# Designing a minibinder against YabP

The target is the sporulation protein YabP from Bacillota.

Target sequence: MEDKDFDGAEGHVVTITNREQVSIGGVIHVDSFDDQEIIVDTDLGTLNLKGEDLHIKQLSLDEGYLEVEGVVNSVAYSIRPKGRGERAKSLLERILR

Starting binder sequence: SKPFPFELKAKGVTMTVDMELDDEGVVDVEIVDENGNELVFTVEGDDVDVDRQIVDDNAADAFKKAFKVIAHQAKKLLAKQ

Computed backbone of the complex, before any changes:
């Protein structure tokens, strides 16, 4: 099983189908969810999914996978402090660990 | 209040989570798998009370992970009240 790079297997991907289904890969954990907003930590930052009548259909922590149904209004990312953007701002937060 | 069951997969176990906030500010949670394992607990404020736990050794880690995730969410739902 050491075939290098099974491309797309472990990456963060968001697929929106018909604006009614969202499949999200690369999920680290789900921070919160309700029928209007789902907040998900991913390898590439915190993803904010906003919509109406949102329901989690499946969450797999084994595969890092989340499937949501509902009306999708927006998908946005927040900059995570842990990232090494061009600033050292998040370094202070890591030192506090 | 509203049913919103969903599948939660962790540690090789597929669980169904059913979580409901009642009118008294208590979140009732039931987590089951296909093998008859079951964890039922309530959350009120900071208090978590396990009402029923029938979980075999093979599923123990998965149910512990699910418990942590779902209890956290239950507390967030209560904070919106």
């Amino acid at each position: 099983m050491e075939d290098k790079d099974f491309d797309g297997a472990e990456g963060h991907v968001v697929t929106i189908t018909n604006r009614e289904q969202v499949s999200i890969g690369g999920v680290i954990h789900v921070d919160s969810f309700d029928d209007q907003e789902i907040i998900v930590d991913t390898d590439l930052g915190t993803l904010n999914l906003k919509g109406e009548d949102l329901h989690i259909k499946q969450l797999s922590l084994d595969e890092g996978y989340l499937e949501v149904e509902g009306v999708v209004n927006s998908v946005a990312y927040s900059i995570r402090p842990k990232g090494r953007g061009e600033r050292a701002k998040s370094l202070l937060e890591r030192i506090l660990r | 209040s509203k049913p919103f069951p969903f599948e939660l997969k962790a540690k090789g176990v597929t669980m169904t989570v059913d979580m409901e906030l009642d009118d008294e500010g208590v979140v009732d949670v039931e987590i089951v798998d296909e093998n008859g394992n079951e964890l039922v607990f309530t959350v009120e404020g900071d208090d978590v009370d396990v009402d029923r736990q029938i979980v075999d050794d093979n599923a123990a880690d998965a149910f512990k992970k699910a418990f942590k995730v779902i209890a956290h969410q239950a507390k967030k739902l209560l904070a919106k009240q």

Nothing here is measured: all structures and outcomes are computed predictions.

## The paired strands and the helix

The first variant puts glutamine in place of binder Lys9 and phenylalanine in place of Gln73. Together they are predicted to be neutral for affinity relative to the template, meaning the best design so far, here the starting sequence.

Position 9 lies in the binder's first strand, which pairs with a target strand. Its backbone hydrogen bonds to target Leu59 and Leu61 survive, and glutamine adds a hydrogen bond to target Ser60. On the binder's helix, Phe73 lies against target Val30, Ser32 and Phe33 but gives up glutamine's hydrogen bond to the Phe33 backbone. Binder Phe6 also loses touch with that phenylalanine. Gains and losses may cancel, and neither replacement is kept.

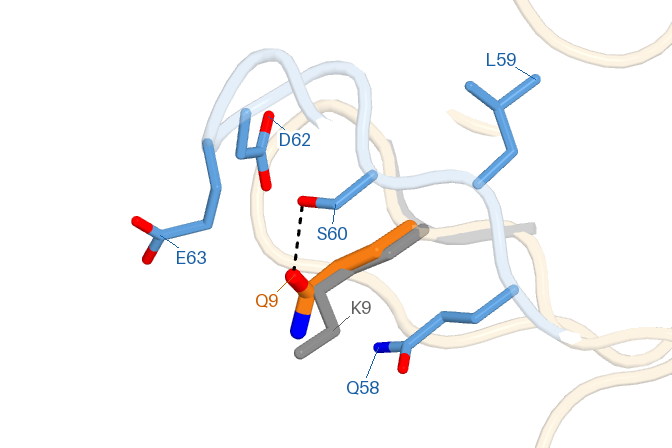
Glutamine in place of binder Lys9 near target Gln58, Leu59 and Ser60, with the old side chain gray, the new one orange and target residues blue. Here and below, any dashes link polar atoms that lie close in one sampled model; the text counts only contacts that most of the models share.

With threonine in place of Glu7 and isoleucine in place of Lys9 on the binder, predicted binding is up against the template. Position 7 keeps its backbone hydrogen bonds to target Lys57 and Leu59 and its contact with target Gln58. Position 9 also keeps its backbone pairing, and now touches target Gln58 as well as Ser60.

Threonine and isoleucine branch at the beta carbon, which favors an extended backbone, so they may steady the pairing strand. Neither can be credited alone, and both enter the template.

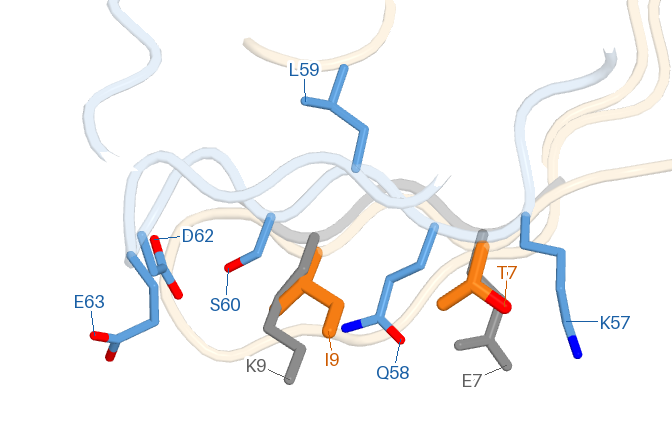
Threonine in place of binder Glu7 and isoleucine in place of Lys9, beside target Lys57 through Ser60.

Once leucine is introduced in place of binder Gln73, the modelled interaction strengthens. Glutamine touches target Ser32 and Phe33 and hydrogen-bonds to the latter's backbone, whereas leucine settles against target Val30 and Phe33. Covering these nonpolar side chains plausibly repays the lost bond.

Nearby, binder His72 gains a hydrogen bond to the backbone of target Asp31, while binder Lys76 and Lys80 come to rest against target Asp31 and Asp34, respectively. Binder Phe6 and Ile9 lose their respective contacts with target Phe33 and Gln58. Leu73 is carried forward.

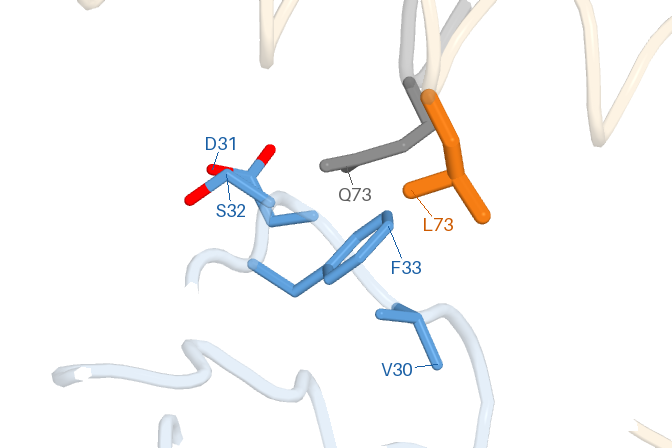
Leucine in place of binder Gln73, with target Val30, Asp31, Ser32 and Phe33.

## The loop and the nonpolar contacts

Isoleucine in place of binder Gly12 greatly reduces predicted affinity. The glycine sits in the loop after the first strand, where its backbone hydrogen-bonds to target Asp62. The variant cannot be placed reliably on the target, so its contacts are unknown. Glycine allows backbone angles that isoleucine resists, and the loop may depend on them. Gly12 stays.

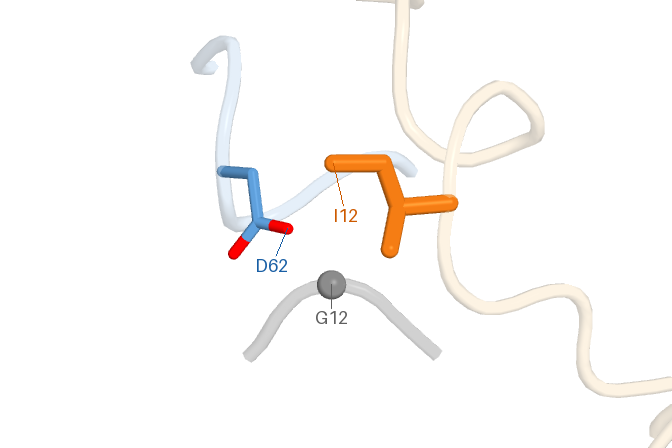
Isoleucine in place of binder Gly12 near target Asp62, with the variant laid onto the template's pose.

With asparagine in place of Thr7 and tryptophan in place of Leu8 on the binder, predicted binding is sharply down. In the template, Thr7 pairs with the target strand and Leu8 nestles against target Leu59 and Leu61. No trustworthy arrangement emerges for the variant. Tryptophan may be too bulky, or asparagine may unsettle the strand, but the effects cannot be separated. Both are dropped.

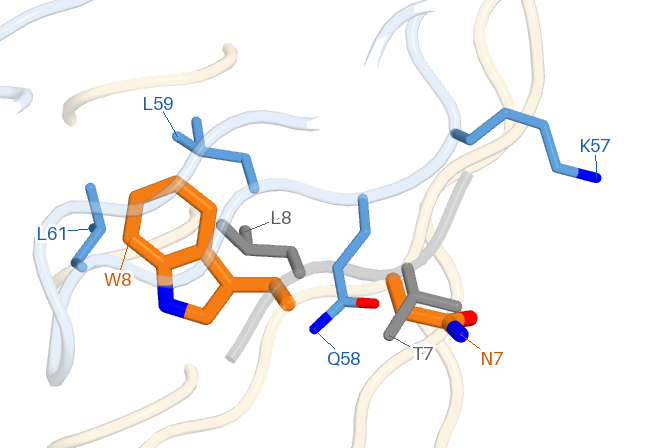
Asparagine in place of binder Thr7 and tryptophan in place of Leu8, laid onto the template's pose beside target Lys57, Gln58, Leu59 and Leu61.

Once tyrosine stands in place of binder Leu73, the computed interaction weakens greatly. Tyrosine still meets target Phe33 but loses target Val30. Binder Lys80 no longer lies against target Asp34, although binder Ile9 regains target Gln58.

The earlier phenylalanine variant does reach target Val30, so a ring as such is probably not the whole problem. Tyrosine's hydroxyl adds length and polarity that may suit this patch poorly. The template keeps leucine.

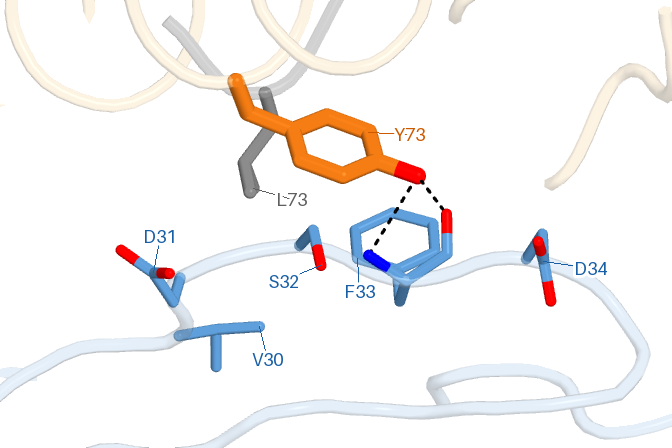
Tyrosine in place of binder Leu73, with target Val30 through Asp34.

Arginine in place of binder Lys11 is neutral with respect to predicted affinity. This loop residue hydrogen-bonds to target Asp62 through its backbone, and arginine preserves both that bond and the positive charge. Lys11 remains.

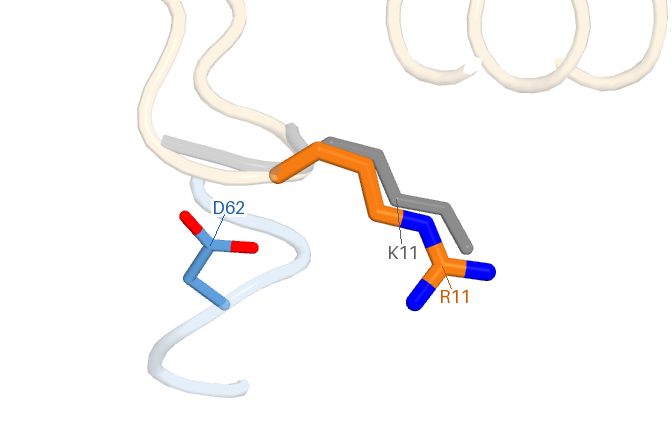
Arginine in place of binder Lys11, near target Asp62.

With leucine in place of Thr7 on the binder, predicted binding is flat. The backbone bonds to target Lys57 and Leu59 persist, as does the contact with target Gln58, which binder Ile9 now also touches. Leucine has neither a hydroxyl nor a beta branch, so neither feature appears essential at position 7. Thr7 is retained.

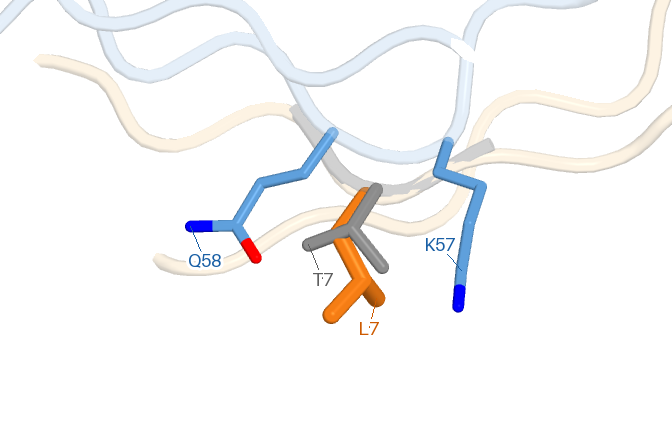
Leucine in place of binder Thr7, beside target Lys57 and Gln58.

Once lysine is introduced in place of binder Ala10, the predicted interaction becomes much weaker. Both residues touch target Leu61 from the end of the first strand, so the contacts alone do not explain the drop. One possibility is that a long, charged side chain is costly where a methyl group meets a nonpolar surface. Alanine stays.

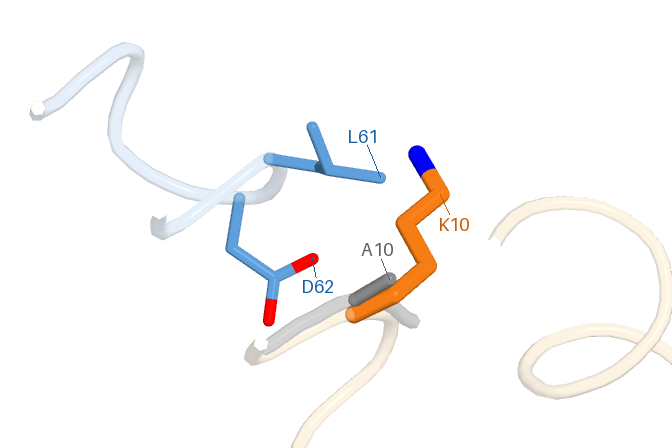
Lysine in place of binder Ala10 near target Leu61 and Asp62, with the template laid onto the variant's pose.

## The interface rim and the surface beyond

Asparagine in place of binder Gln53 has essentially no effect on predicted affinity. The position is in the fifth strand, and neither amide makes lasting contact with the target. The template is unchanged.

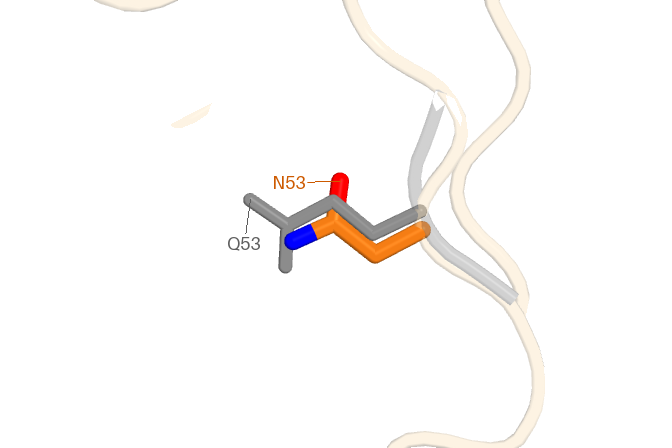
Asparagine in place of binder Gln53, with no target residue close enough to draw.

With threonine in place of Pro5 on the binder, predicted binding is up. Either residue only grazes target Ile56, and the gain in contact lies further along, between binder Ile9 and target Gln58. That contact also appears in variants that bring no benefit, so it explains little.

Proline lacks a backbone amide hydrogen and fits regular strands poorly, so threonine may help the first strand take its pairing shape. Thr5 joins the template.

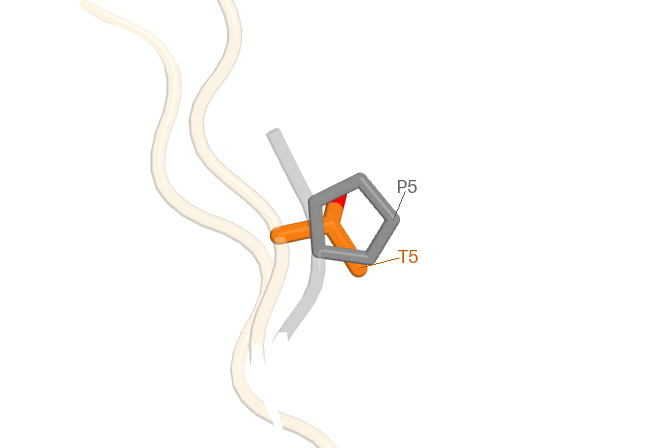
Threonine in place of binder Pro5, with no target residue near enough to show.

Once arginine stands in place of binder Lys76, the modelled interaction persists about as before. This helix position keeps its salt bridge to target Asp31 and its contact with target Ser32, though arginine does not lie as snugly against the aspartate. Binder Leu73 picks up target Ser32, and binder Ile9 loses target Gln58. Either positive side chain seems to serve, and lysine stays.

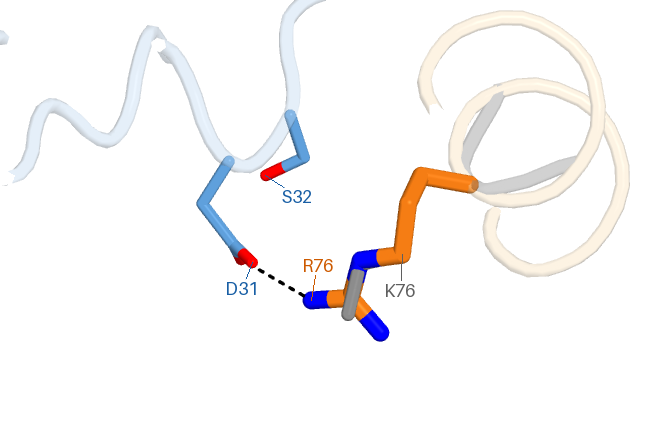
Arginine in place of binder Lys76 near target Asp31 and Ser32, with the template laid onto the variant's pose.

Glycine in place of binder Lys11 is predicted to be neutral for affinity. The backbone hydrogen bond to target Asp62 survives removal of the whole side chain. Elsewhere, binder Leu77 gains contact with target Phe33, and binder Lys65 parts from target Leu61. Alongside the arginine result at position 11, this suggests that the backbone does the work here. The replacement is not kept.

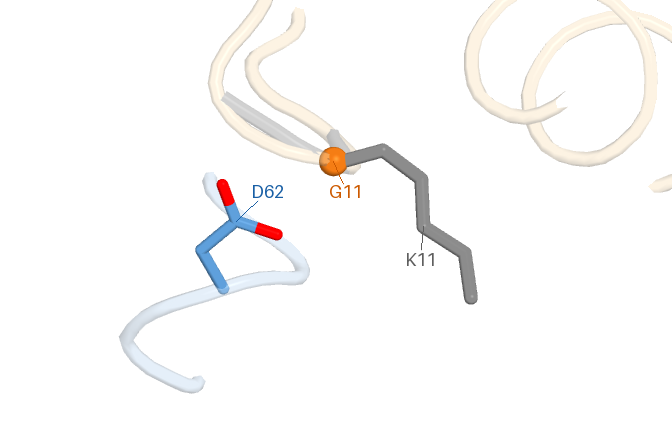
Glycine in place of binder Lys11, near target Asp62.

With aspartate in place of Arg52 on the binder, computed binding is level with the template. Neither residue engages the target steadily from the fifth strand, which may be why reversing the charge matters little. A hydrogen bond appears between binder Lys80 and the backbone of target Glu37 without evident benefit. Arg52 remains.

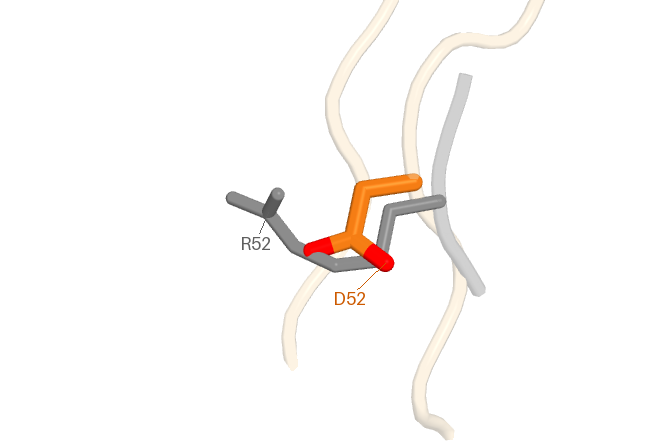
Aspartate in place of binder Arg52, with no target residue within drawing distance.

Once the binder carries tyrosine in place of Phe4 and arginine in place of Lys76, the predicted interaction is essentially unaltered. Early in the first strand, tyrosine rests against target Phe33 as phenylalanine does. Arginine again holds the salt bridge to target Asp31 and touches target Ser32. Both replacements conserve the local chemistry, and neither is adopted.

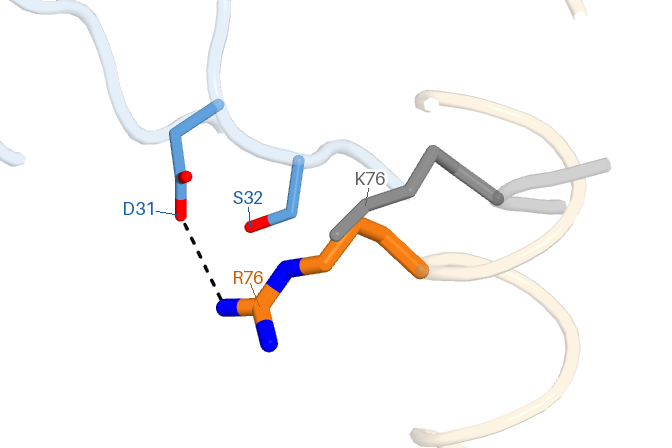
Arginine in place of binder Lys76, with target Asp31 and Ser32.

Valine in place of binder Ala59 leaves expected affinity about the same. This helix position has no persistent target contact with either side chain, and the extra bulk seems tolerated. The template keeps alanine.

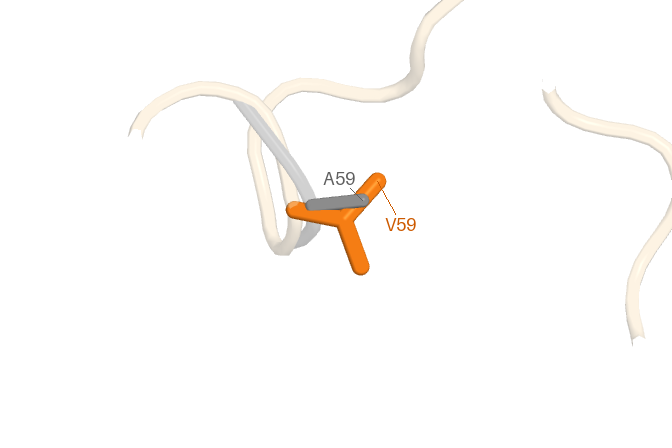
Valine in place of binder Ala59, with the template laid onto the variant's pose and no target residue close enough to draw.

## Side chains along the first strand

With valine in place of Ile9 on the binder, predicted binding is flat. Valine preserves the backbone bonds to target Leu59 and Leu61 and the contact with target Ser60, while trading target Gln58 for Asp62. Both side chains are nonpolar and beta-branched, which may make them interchangeable here. Ile9 stays.

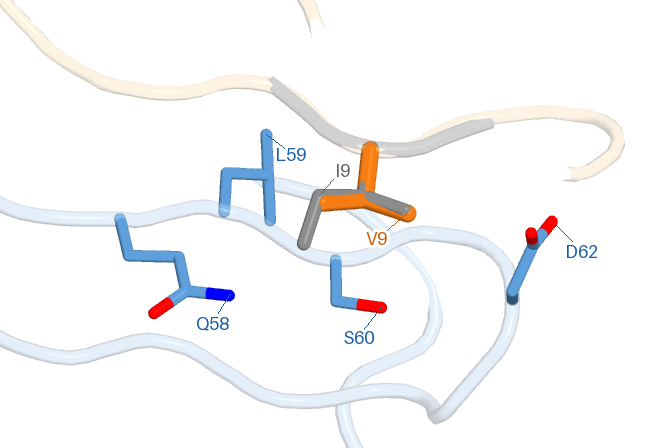
Valine in place of binder Ile9, beside target Gln58, Leu59, Ser60 and Asp62.

Once glutamine is introduced in place of binder Phe6, the modelled interaction weakens sharply. The ring lies against target Ile56 and Lys57, whereas glutamine reaches only Ile56. Binder Ile9 also loses target Gln58, while binder Leu73 gains target Ser32. A flexible polar amide probably covers the isoleucine and the lysine's hydrocarbon stem less well than a broad ring. Phe6 is retained.

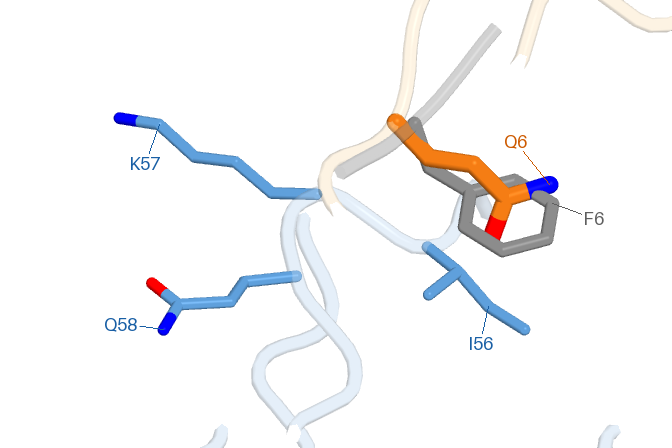
Glutamine in place of binder Phe6, with target Ile56, Lys57 and Gln58.

## The whole interface

The best design has threonine in place of both Pro5 and Glu7, isoleucine in place of Lys9 and leucine in place of Gln73. It is predicted to bind far better than the starting design, and its interface is modelled with confidence.

Final binder sequence: SKPFTFTLIAKGVTMTVDMELDDEGVVDVEIVDENGNELVFTVEGDDVDVDRQIVDDNAADAFKKAFKVIAHLAKKLLAKQ

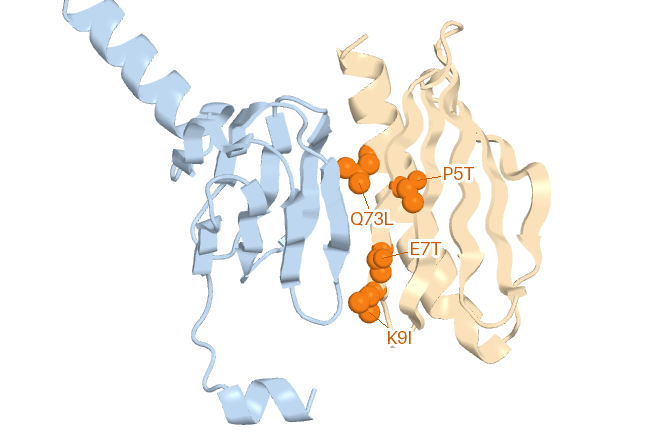
The whole final complex, with the target pale blue, the binder pale orange and side chains that differ from the start as orange spheres.

The predictions favor a binder strand whose positions 7 and 9 pair with the backbone of target Lys57, Leu59 and Leu61. Threonine or leucine serves at 7, isoleucine or valine at 9, and threonine is preferred to proline at 5. Between them, the favored side chains are nonpolar: a ring at 6 against target Ile56 and Lys57, leucine at 8 against target Leu59 and Leu61, and a small alanine at 10. The following loop offers its backbone to target Asp62, with latitude at 11 and glycine favored at 12.

On the helix, the predictions favor leucine at 73 against target Val30 and Phe33, and lysine or arginine at 76 opposite target Asp31. An aromatic residue at binder position 4 joins binder Met19 around target Phe33. Binder Lys2 and Lys80 form salt bridges to target Asp35 and Asp34, respectively, though no variant tests them.

The predictions argue against glutamine at 6, lysine at 10, isoleucine at 12, tyrosine at 73, and asparagine at 7 combined with tryptophan at 8. The replacements away from the target, at binder positions 52, 53 and 59, make little predicted difference.